# An antibody Fv against a DUF5678 domain-containing protein

The site on this DUF5678 domain-containing protein from Planctomycetota posed a problem of mixed chemistry. Its helices, strands and loops presented acidic and basic side chains alongside tyrosines and aliphatic groups, so a binder had to cover nonpolar surface while compensating the polar groups it took out of water.

Target sequence: MTPLTADEFTERAERIYEQRLKVALERDHRGEFLAIEPESGDYYLGRTLSEAVAAAREAYPERLSYVLRVGQHPAVHIGMIP

Starting Fv: VH: QVQLQESGPGLVKPSETLSLTCTVSGFSIKYLSWHWVRQAPGKGLEWLGVIDYSGDTYYNTPFTSRLTISVDTSKNQFSLKLSSVTAADTAVYYCARFSGPALYHWGQGTLVTVSS VL: EIVLTQSPDFQSVTPKEKVTITCRASQSVYAFLHWYQQKPDQSPKLLIKHADELVSGIPSRFSGSGSGTDFTLTINSLEAEDAATYYCQQSVDRLHTFGQGTKLEIK

The predicted pose of the binder on its target:
Amino acid sequence: MTPLTADEFTERAERIYEQRLKVALERDHRGEFLAIEPESGDYYLGRTLSEAVAAAREAYPERLSYVLRVGQHPAVHIGMIP
Amino acid sequence: QVQLQESGPGLVKPSETLSLTCTVSGFSIKYLSWHWVRQAPGKGLEWLGVIDYSGDTYYNTPFTSRLTISVDTSKNQFSLKLSSVTAADTAVYYCARFSGPALYHWGQGTLVTVSS
Amino acid sequence: EIVLTQSPDFQSVTPKEKVTITCRASQSVYAFLHWYQQKPDQSPKLLIKHADELVSGIPSRFSGSGSGTDFTLTINSLEAEDAATYYCQQSVDRLHTFGQGTKLEIK
Repeated sequence: MTPLTADEFTERAERIYEQRLKVALERDHRGEFLAIEPESGDYYLGRTLSEAVAAAREAYPERLSYVLRVGQHPAVHIGMIP
Repeated sequence: QVQLQESGPGLVKPSETLSLTCTVSGFSIKYLSWHWVRQAPGKGLEWLGVIDYSGDTYYNTPFTSRLTISVDTSKNQFSLKLSSVTAADTAVYYCARFSGPALYHWGQGTLVTVSS
Repeated sequence: EIVLTQSPDFQSVTPKEKVTITCRASQSVYAFLHWYQQKPDQSPKLLIKHADELVSGIPSRFSGSGSGTDFTLTINSLEAEDAATYYCQQSVDRLHTFGQGTKLEIK
């Protein structure tokens, strides 16, 4: 098994956002924080960065998530949490 | 290993308030959003409403005057109250967790009968 | 309110047949359309998310297609355990809705 490079991880997450999520989330969730898990395509919204990250970490503690603010430029990578 | 379980009285009299609690284990209720869905006997699924991570509630239009959804973070529970019930409110009630994009986790459902 | 209309309401089918169920939305839901299976006396189970993405652990005989307003769930080579009611559901806005359901019975 070969883990994704940082570039591949980011590209996959950004493609999920642009192609699947943007239209609906920017309508109702603009300004909220979004963690995307790129392998599943699942996502976790939060009012704050900490809340979105915590939801993703609690759901999949062994996986990385890509974090951004809805309707804003991408903000933060989240590292793998053992 | 997230689990949701509905609890509450199985029989409610007309004009009274139906009250249910969903107990969540394996995940903190302060994250994501938490939904109630019901199903009258022999009928389809009817979405009732949601409480989200901000504490905001959104209710299906026919229920806005009768439905209250609330959360108790200390008990990791969220609840449904439906006032002024009639026989039309007889249904199996499900709680469910939304993790985008869909409702992945559901409780087992609990039947509530509204009868004199 | 976004209304989801499924077709057919009911279908009696023979094992091994291909089954197609449709869902039509009253306005565009883009790809925010999901399919659930509900077997007798059980809670609904997510099968397909985002119109065409098979959920992990769901048999590959299930597939979905469509976008906007017209969506299809397909079961290739139906098995007896697929006797259930199927629902589409939209999550494009905060007020979710379900289709009325399609009941499949096995002859």

Residues are numbered sequentially along each chain, not by an antibody scheme; binder residues carry VH or VL, and those without a chain label belong to the target. All structures and outcomes were computed rather than measured, each effect coming from a comparison of predicted interfaces.

In the starting model, CDR-H1 lay against the helical residues E51, A54, A55 and E58, CDR-H2 met H29, E32 and L45 to R47, and CDR-H3 ran along the strand from D42 to Y44. VL covered the helical stretch from R20 to D28 and also reached H29, E32, S40 and D42. Each step made one mutation in the parent, the best design up to that point, and was compared with it.

1. VL D52->S, in CDR-L2, left predicted binding about the same. The aspartate had formed a salt bridge with target R20, whereas the serine made no stable contact. VL E53 also paired with that arginine in the parent, which may explain why the bridge was dispensable. The parent was kept.

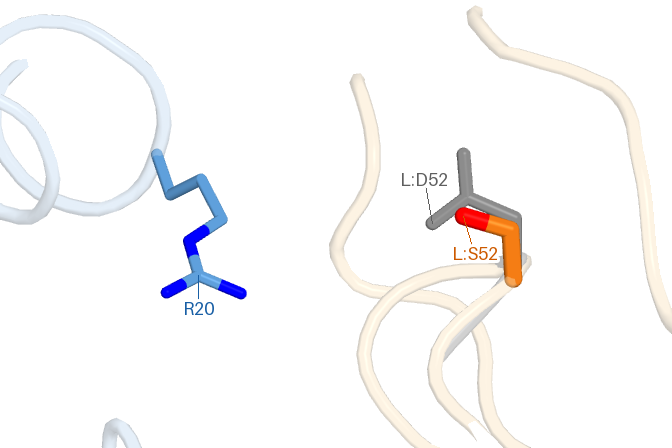
VL D52->S is shown near target R20, with the old side chain in gray, the new one in orange and the target in blue. Throughout, dashed lines are the polar contacts of just the one model drawn; some don't hold up in repeat predictions, and the text doesn't count them.

2. VH Y53->L, in CDR-H2, weakened predicted binding. The tyrosine had hydrogen-bonded to target H29 and E32 while resting against E32, L45 and G46. Leucine touched G46 and E51, but its side chain had no polar group to offer. The loss of the hydrogen bonds, perhaps together with the flat ring surface, probably accounted for the decline, and tyrosine stayed.

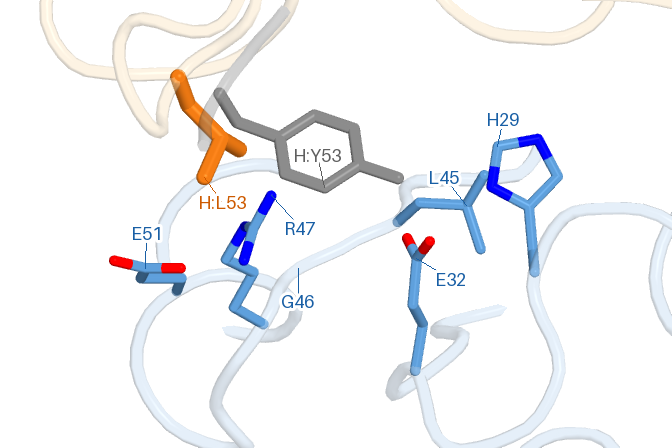
VH Y53->L is shown with target H29, E32, L45, G46, R47 and E51.

3. With VL D52->T, the design performed much like the parent in silico. Threonine, like serine, gave up the salt bridge to target R20 and found no lasting contact in its place. The agreement between these neutral replacements suggested that a charge here added little. The mutation was not carried forward.

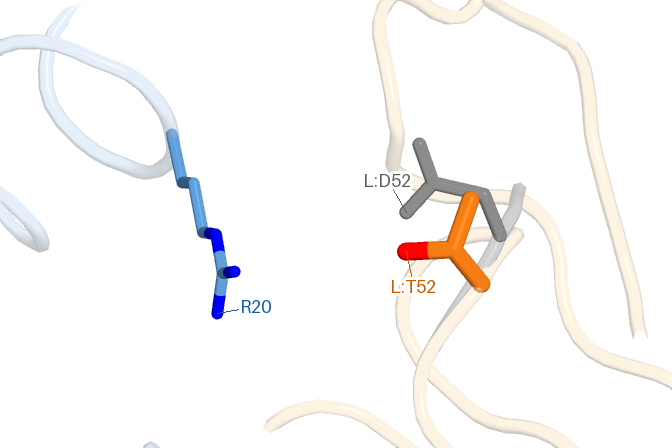
VL D52->T is drawn beside target R20.

4. VH S54->M, in CDR-H2, made no appreciable difference to predicted binding. Methionine preserved the serine's contact with target R47 and extended to E32. Next door, VH Y53 gained a backbone hydrogen bond to R47 but lost its hydrogen bond to H29 and its packing against E32. Gains and losses plausibly cancelled, and the parent remained unchanged.

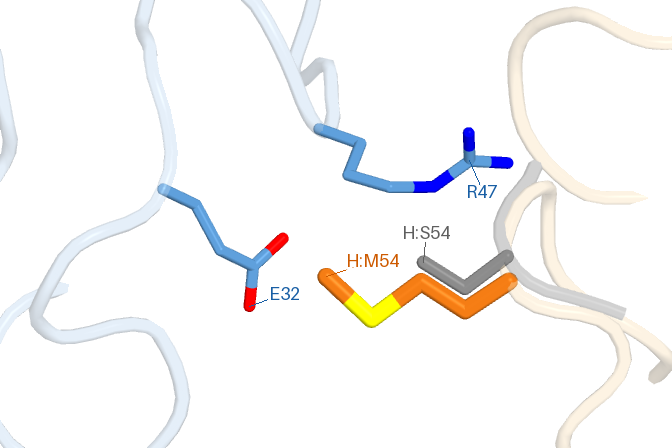
VH S54->M appears with target E32 and R47.

5. The calculation disfavored VH Y53->M. Methionine still lay against target L45 and G46, but the hydrogen bonds to H29 and E32 disappeared, as did the packing against E32. Covering the nonpolar part of this patch was apparently insufficient, much as the leucine had suggested. Tyrosine was retained.

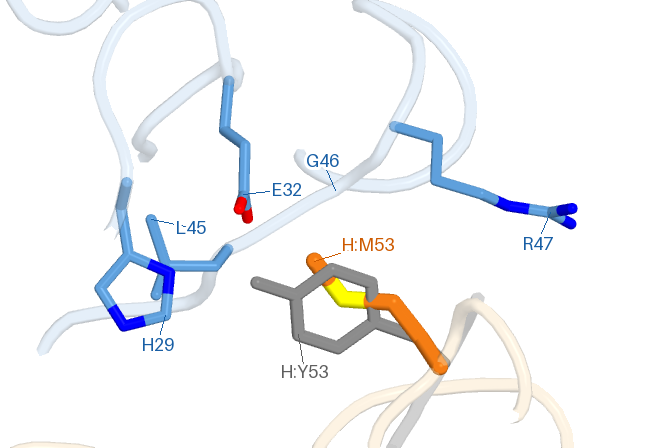
VH Y53->M is seen among target H29, E32, L45, G46 and R47.

6. VH S54->E underperformed in silico and was dropped. Where serine had touched target R47, glutamate did not pair with the arginine and instead brought its negative charge close to E32. VH Y53 again lost its hydrogen bond to H29 and its packing against E32. Methionine had caused the same losses at no net cost, so the likely difference was charge repulsion with no new contacts to offset it.

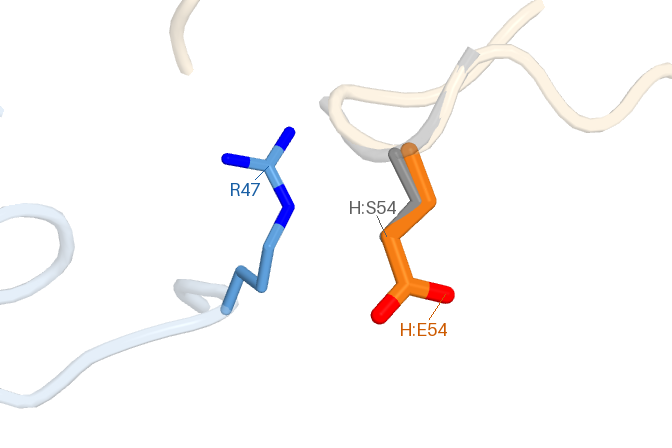
VH S54->E is shown next to target R47.

7. The VL H50->D variant, altered in CDR-L2, was predicted to bind more weakly. Histidine had packed against target R20, and an aspartate might seem a natural partner for an arginine. However, the mutant could not be positioned reliably, so there were no new contacts from which to explain the result. The parent stood.

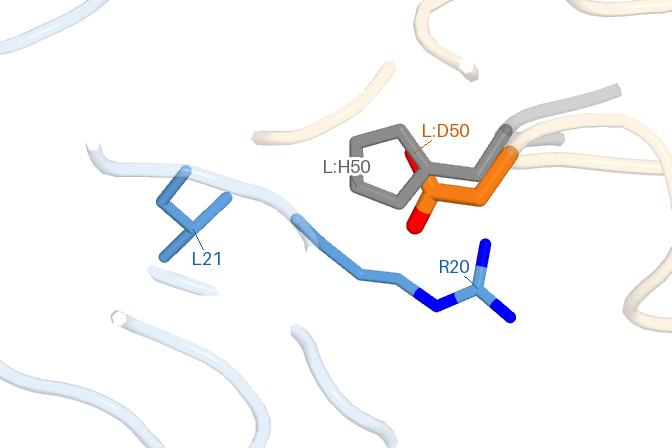
VL H50->D is drawn with target R20 and L21.

8. VH G100->A, in CDR-H3, made predicted binding far weaker and was rejected. The glycine had formed a main-chain hydrogen bond with the backbone of target Y43, a strand residue; the alanine variant yielded no dependable bound arrangement. Glycine allows a close approach and backbone angles that other residues adopt poorly, and either property could have mattered here.

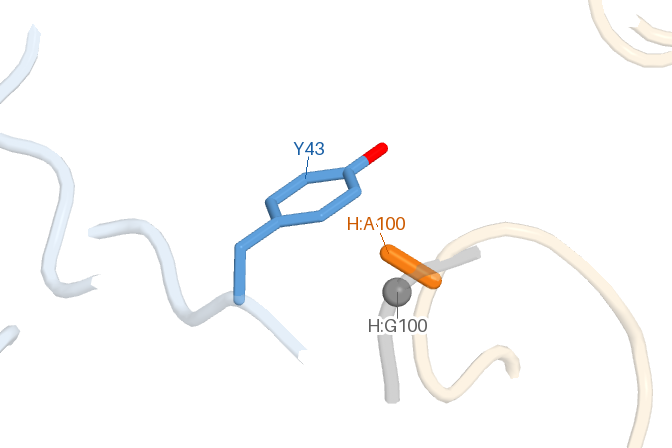
VH G100->A is shown beside target Y43.

9. VL H50->F strengthened predicted binding. Histidine had contacted only target R20, while phenylalanine kept that contact and also packed against L21 and Y43. A somewhat larger, nonpolar ring probably suited a surface formed by an arginine's aliphatic stem, a leucine and a tyrosine, and it spanned the helix and the strand. This design became the parent.

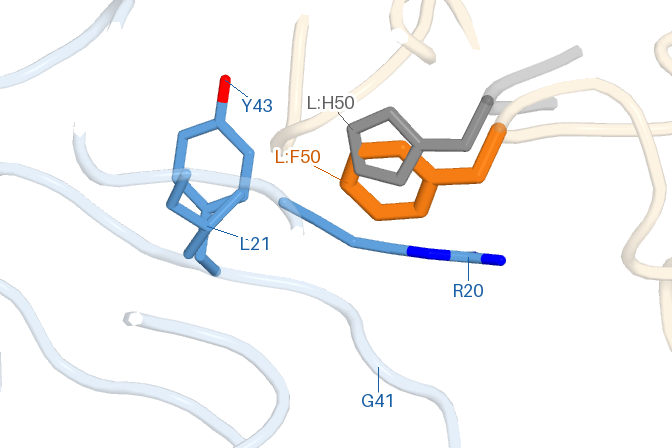
VL H50->F appears with target R20, L21, G41 and Y43.

10. With VH Y53->W, the modelled interface deteriorated. Tryptophan packed against target L45, G46 and R47, as tyrosine did in this parent, and also against H29. Yet it hydrogen-bonded to neither H29 nor E32 and no longer rested on E32, while VH S54 lost contact with R47. A bigger aromatic surface seemingly could not replace the tyrosine's polar interactions, and the mutation was discarded.

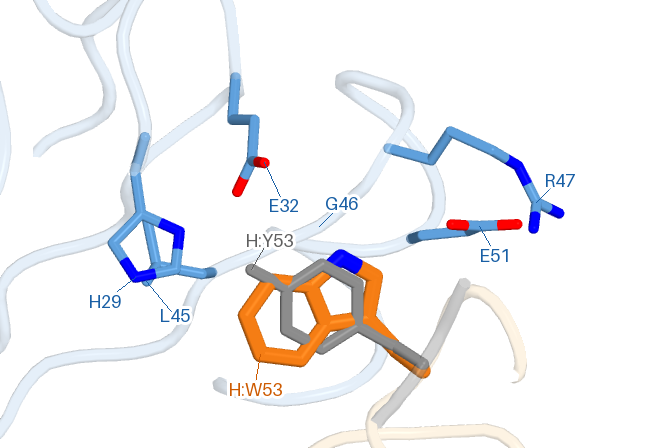
VH Y53->W is seen among target H29, E32, L45, G46, R47 and E51.

11. VL K49->H, a framework mutation, was disfavored by the calculation. Lysine had both hydrogen-bonded to the backbone of target S40 and formed a salt bridge with D42. Histidine, shorter and mostly uncharged at neutral pH, maintained only the bond to S40. That pointed to the charge pair with D42 as the useful feature, and lysine stayed.

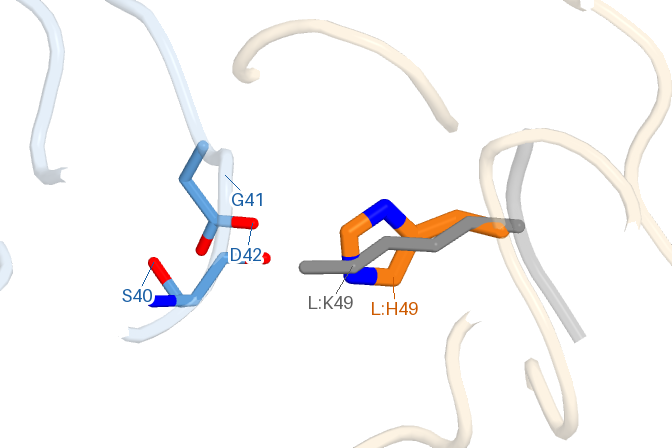
VL K49->H is drawn with target S40, G41 and D42.

12. VH S99->Q, in CDR-H3, outperformed the parent in silico. In that parent the serine only grazed target Y43 and Y44. Glutamine hydrogen-bonded to D42 and Y44 and lay against Y44, and VH P101 came into contact with Y43. The longer side chain presumably carried its amide to partners beyond the reach of serine. The mutation joined VL H50->F in the new parent.

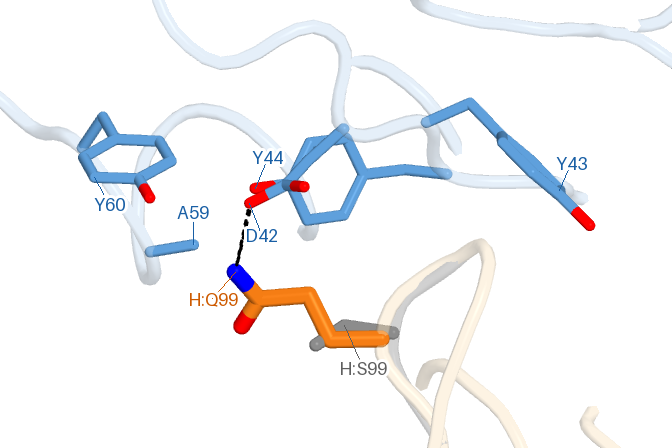
VH S99->Q is shown with target D42, Y43, Y44, A59 and Y60.

13. VH G100->W was heavily disfavored by the calculation. The parent's backbone hydrogen bond to target Y43 gave way to a model too uncertain for contacts to be read. Since even alanine had been costly, the position probably demanded glycine's lack of a side chain or its conformational freedom. The parent was kept.

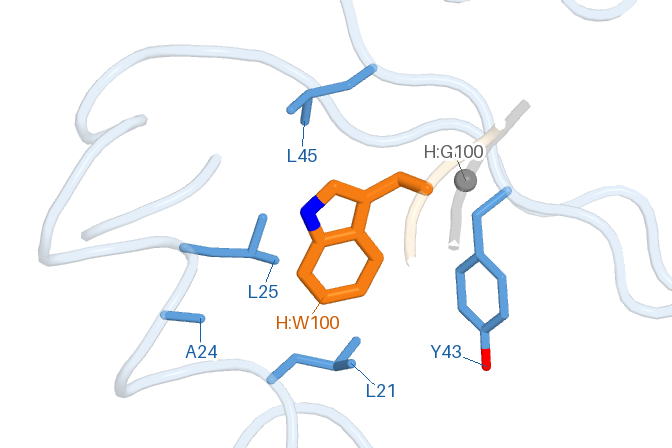
VH G100->W appears with target L21, A24, L25, Y43 and L45.

14. Predicted binding was weaker after VL F50->N. A backbone hydrogen bond to target R20, present in this parent, survived, but the packing against R20, L21 and Y43 was gone. A small polar amide apparently could not cover the patch as the ring had, supporting nonpolar packing as the reason for the gain in step 9. Phenylalanine was retained.

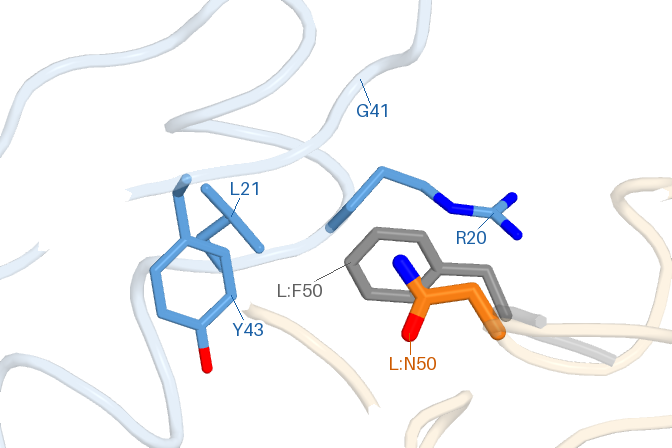
VL F50->N is drawn with target R20, L21, G41 and Y43.

15. The calculation was essentially indifferent to VH F98->Y, in CDR-H3. Both rings packed against target Y43, and tyrosine added a hydrogen bond to it, but VH P101 lost its contact with the same residue. That loss, or the cost of desolvating a hydroxyl, may have offset the new bond. The mutation was not adopted.

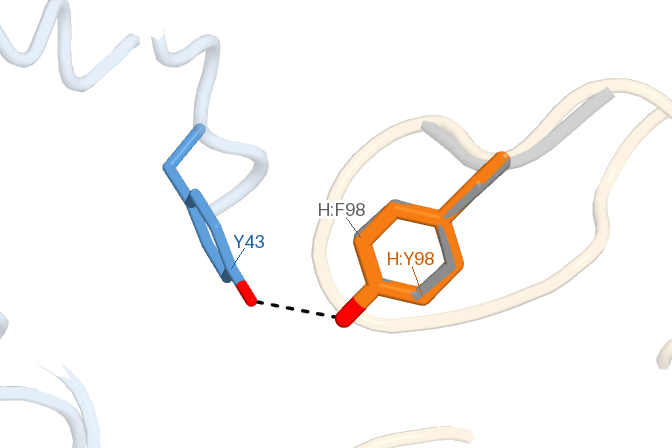
VH F98->Y is shown next to target Y43.

16. VH Y104->K, also in CDR-H3, gave about the same predicted binding. Tyrosine had hydrogen-bonded to and packed against target D42. Lysine instead formed a salt bridge with D42 and a hydrogen bond to Y60, while VH Q99 gained packing against D42. These looked like comparable ways of satisfying the same carboxylate, and the parent kept its tyrosine.

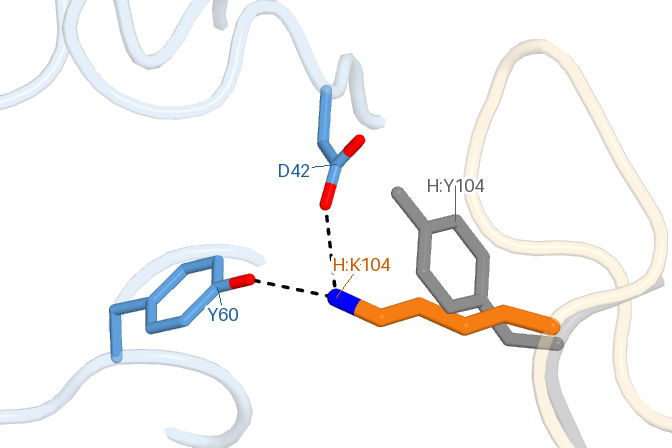
VH Y104->K appears with target D42 and Y60.

17. VH G100->A, now made in the parent carrying VL F50 and VH Q99, was again predicted to bind far more weakly. Glycine had paired with the backbone of target Y43, whereas the alanine variant could not be placed with confidence. The contacts gained nearby had apparently not relaxed the need for glycine, which stayed.

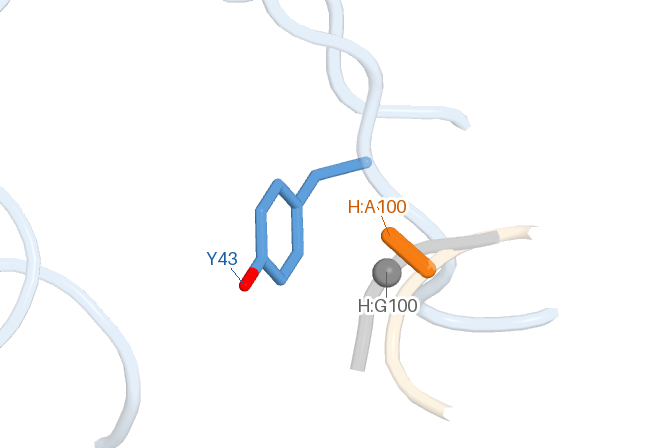
VH G100->A is drawn beside target Y43.

The best design overall came from step 12 and combined VL H50->F with VH S99->Q. It was predicted to bind far more tightly than the starting Fv, and its interface was modelled with confidence.

Final Fv: VH: QVQLQESGPGLVKPSETLSLTCTVSGFSIKYLSWHWVRQAPGKGLEWLGVIDYSGDTYYNTPFTSRLTISVDTSKNQFSLKLSSVTAADTAVYYCARFQGPALYHWGQGTLVTVSS VL: EIVLTQSPDFQSVTPKEKVTITCRASQSVYAFLHWYQQKPDQSPKLLIKFADELVSGIPSRFSGSGSGTDFTLTINSLEAEDAATYYCQQSVDRLHTFGQGTKLEIK

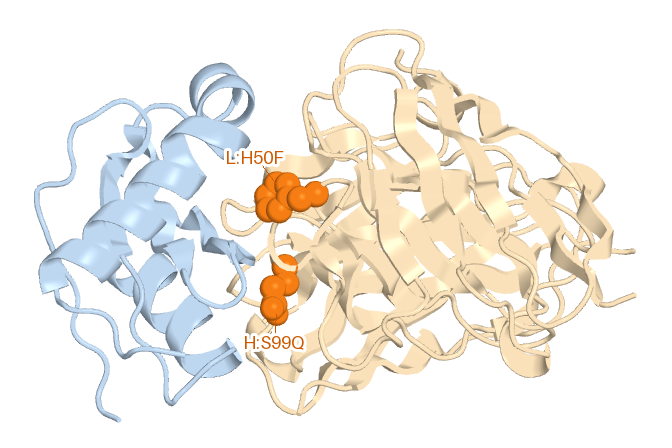
The whole final complex is shown with the target in pale blue, the binder in pale orange and the side chains that differ from the start as orange spheres.

Taken together, the predictions favored a binder that engaged the target strand from D42 to Y44 closely. They favored glycine at VH 100 for backbone pairing with Y43, a polar side chain with the reach of glutamine at VH 99 for D42 and Y44, and a positive charge at VL 49 for D42. On the flanks they preferred a nonpolar ring at VL 50, over R20, L21 and Y43, and tyrosine at VH 53, which combined packing with hydrogen bonds to H29 and E32. CDR-H1, CDR-L1 and VL R94 also contacted the target, but their contributions were not tested.

The calculation tolerated, without rewarding, serine or threonine at VL 52, methionine at VH 54, tyrosine at VH 98 and lysine at VH 104, so an added hydrogen bond or salt bridge was no guarantee of a predicted gain. It argued against small polar or acidic residues at VL 50, an acid at VH 54 near E32, loss of the charge at VL 49, and trading the hydrogen bonds of VH Y53 for packing alone. Most strongly, it disfavored adding a side chain, small or large, at VH 100.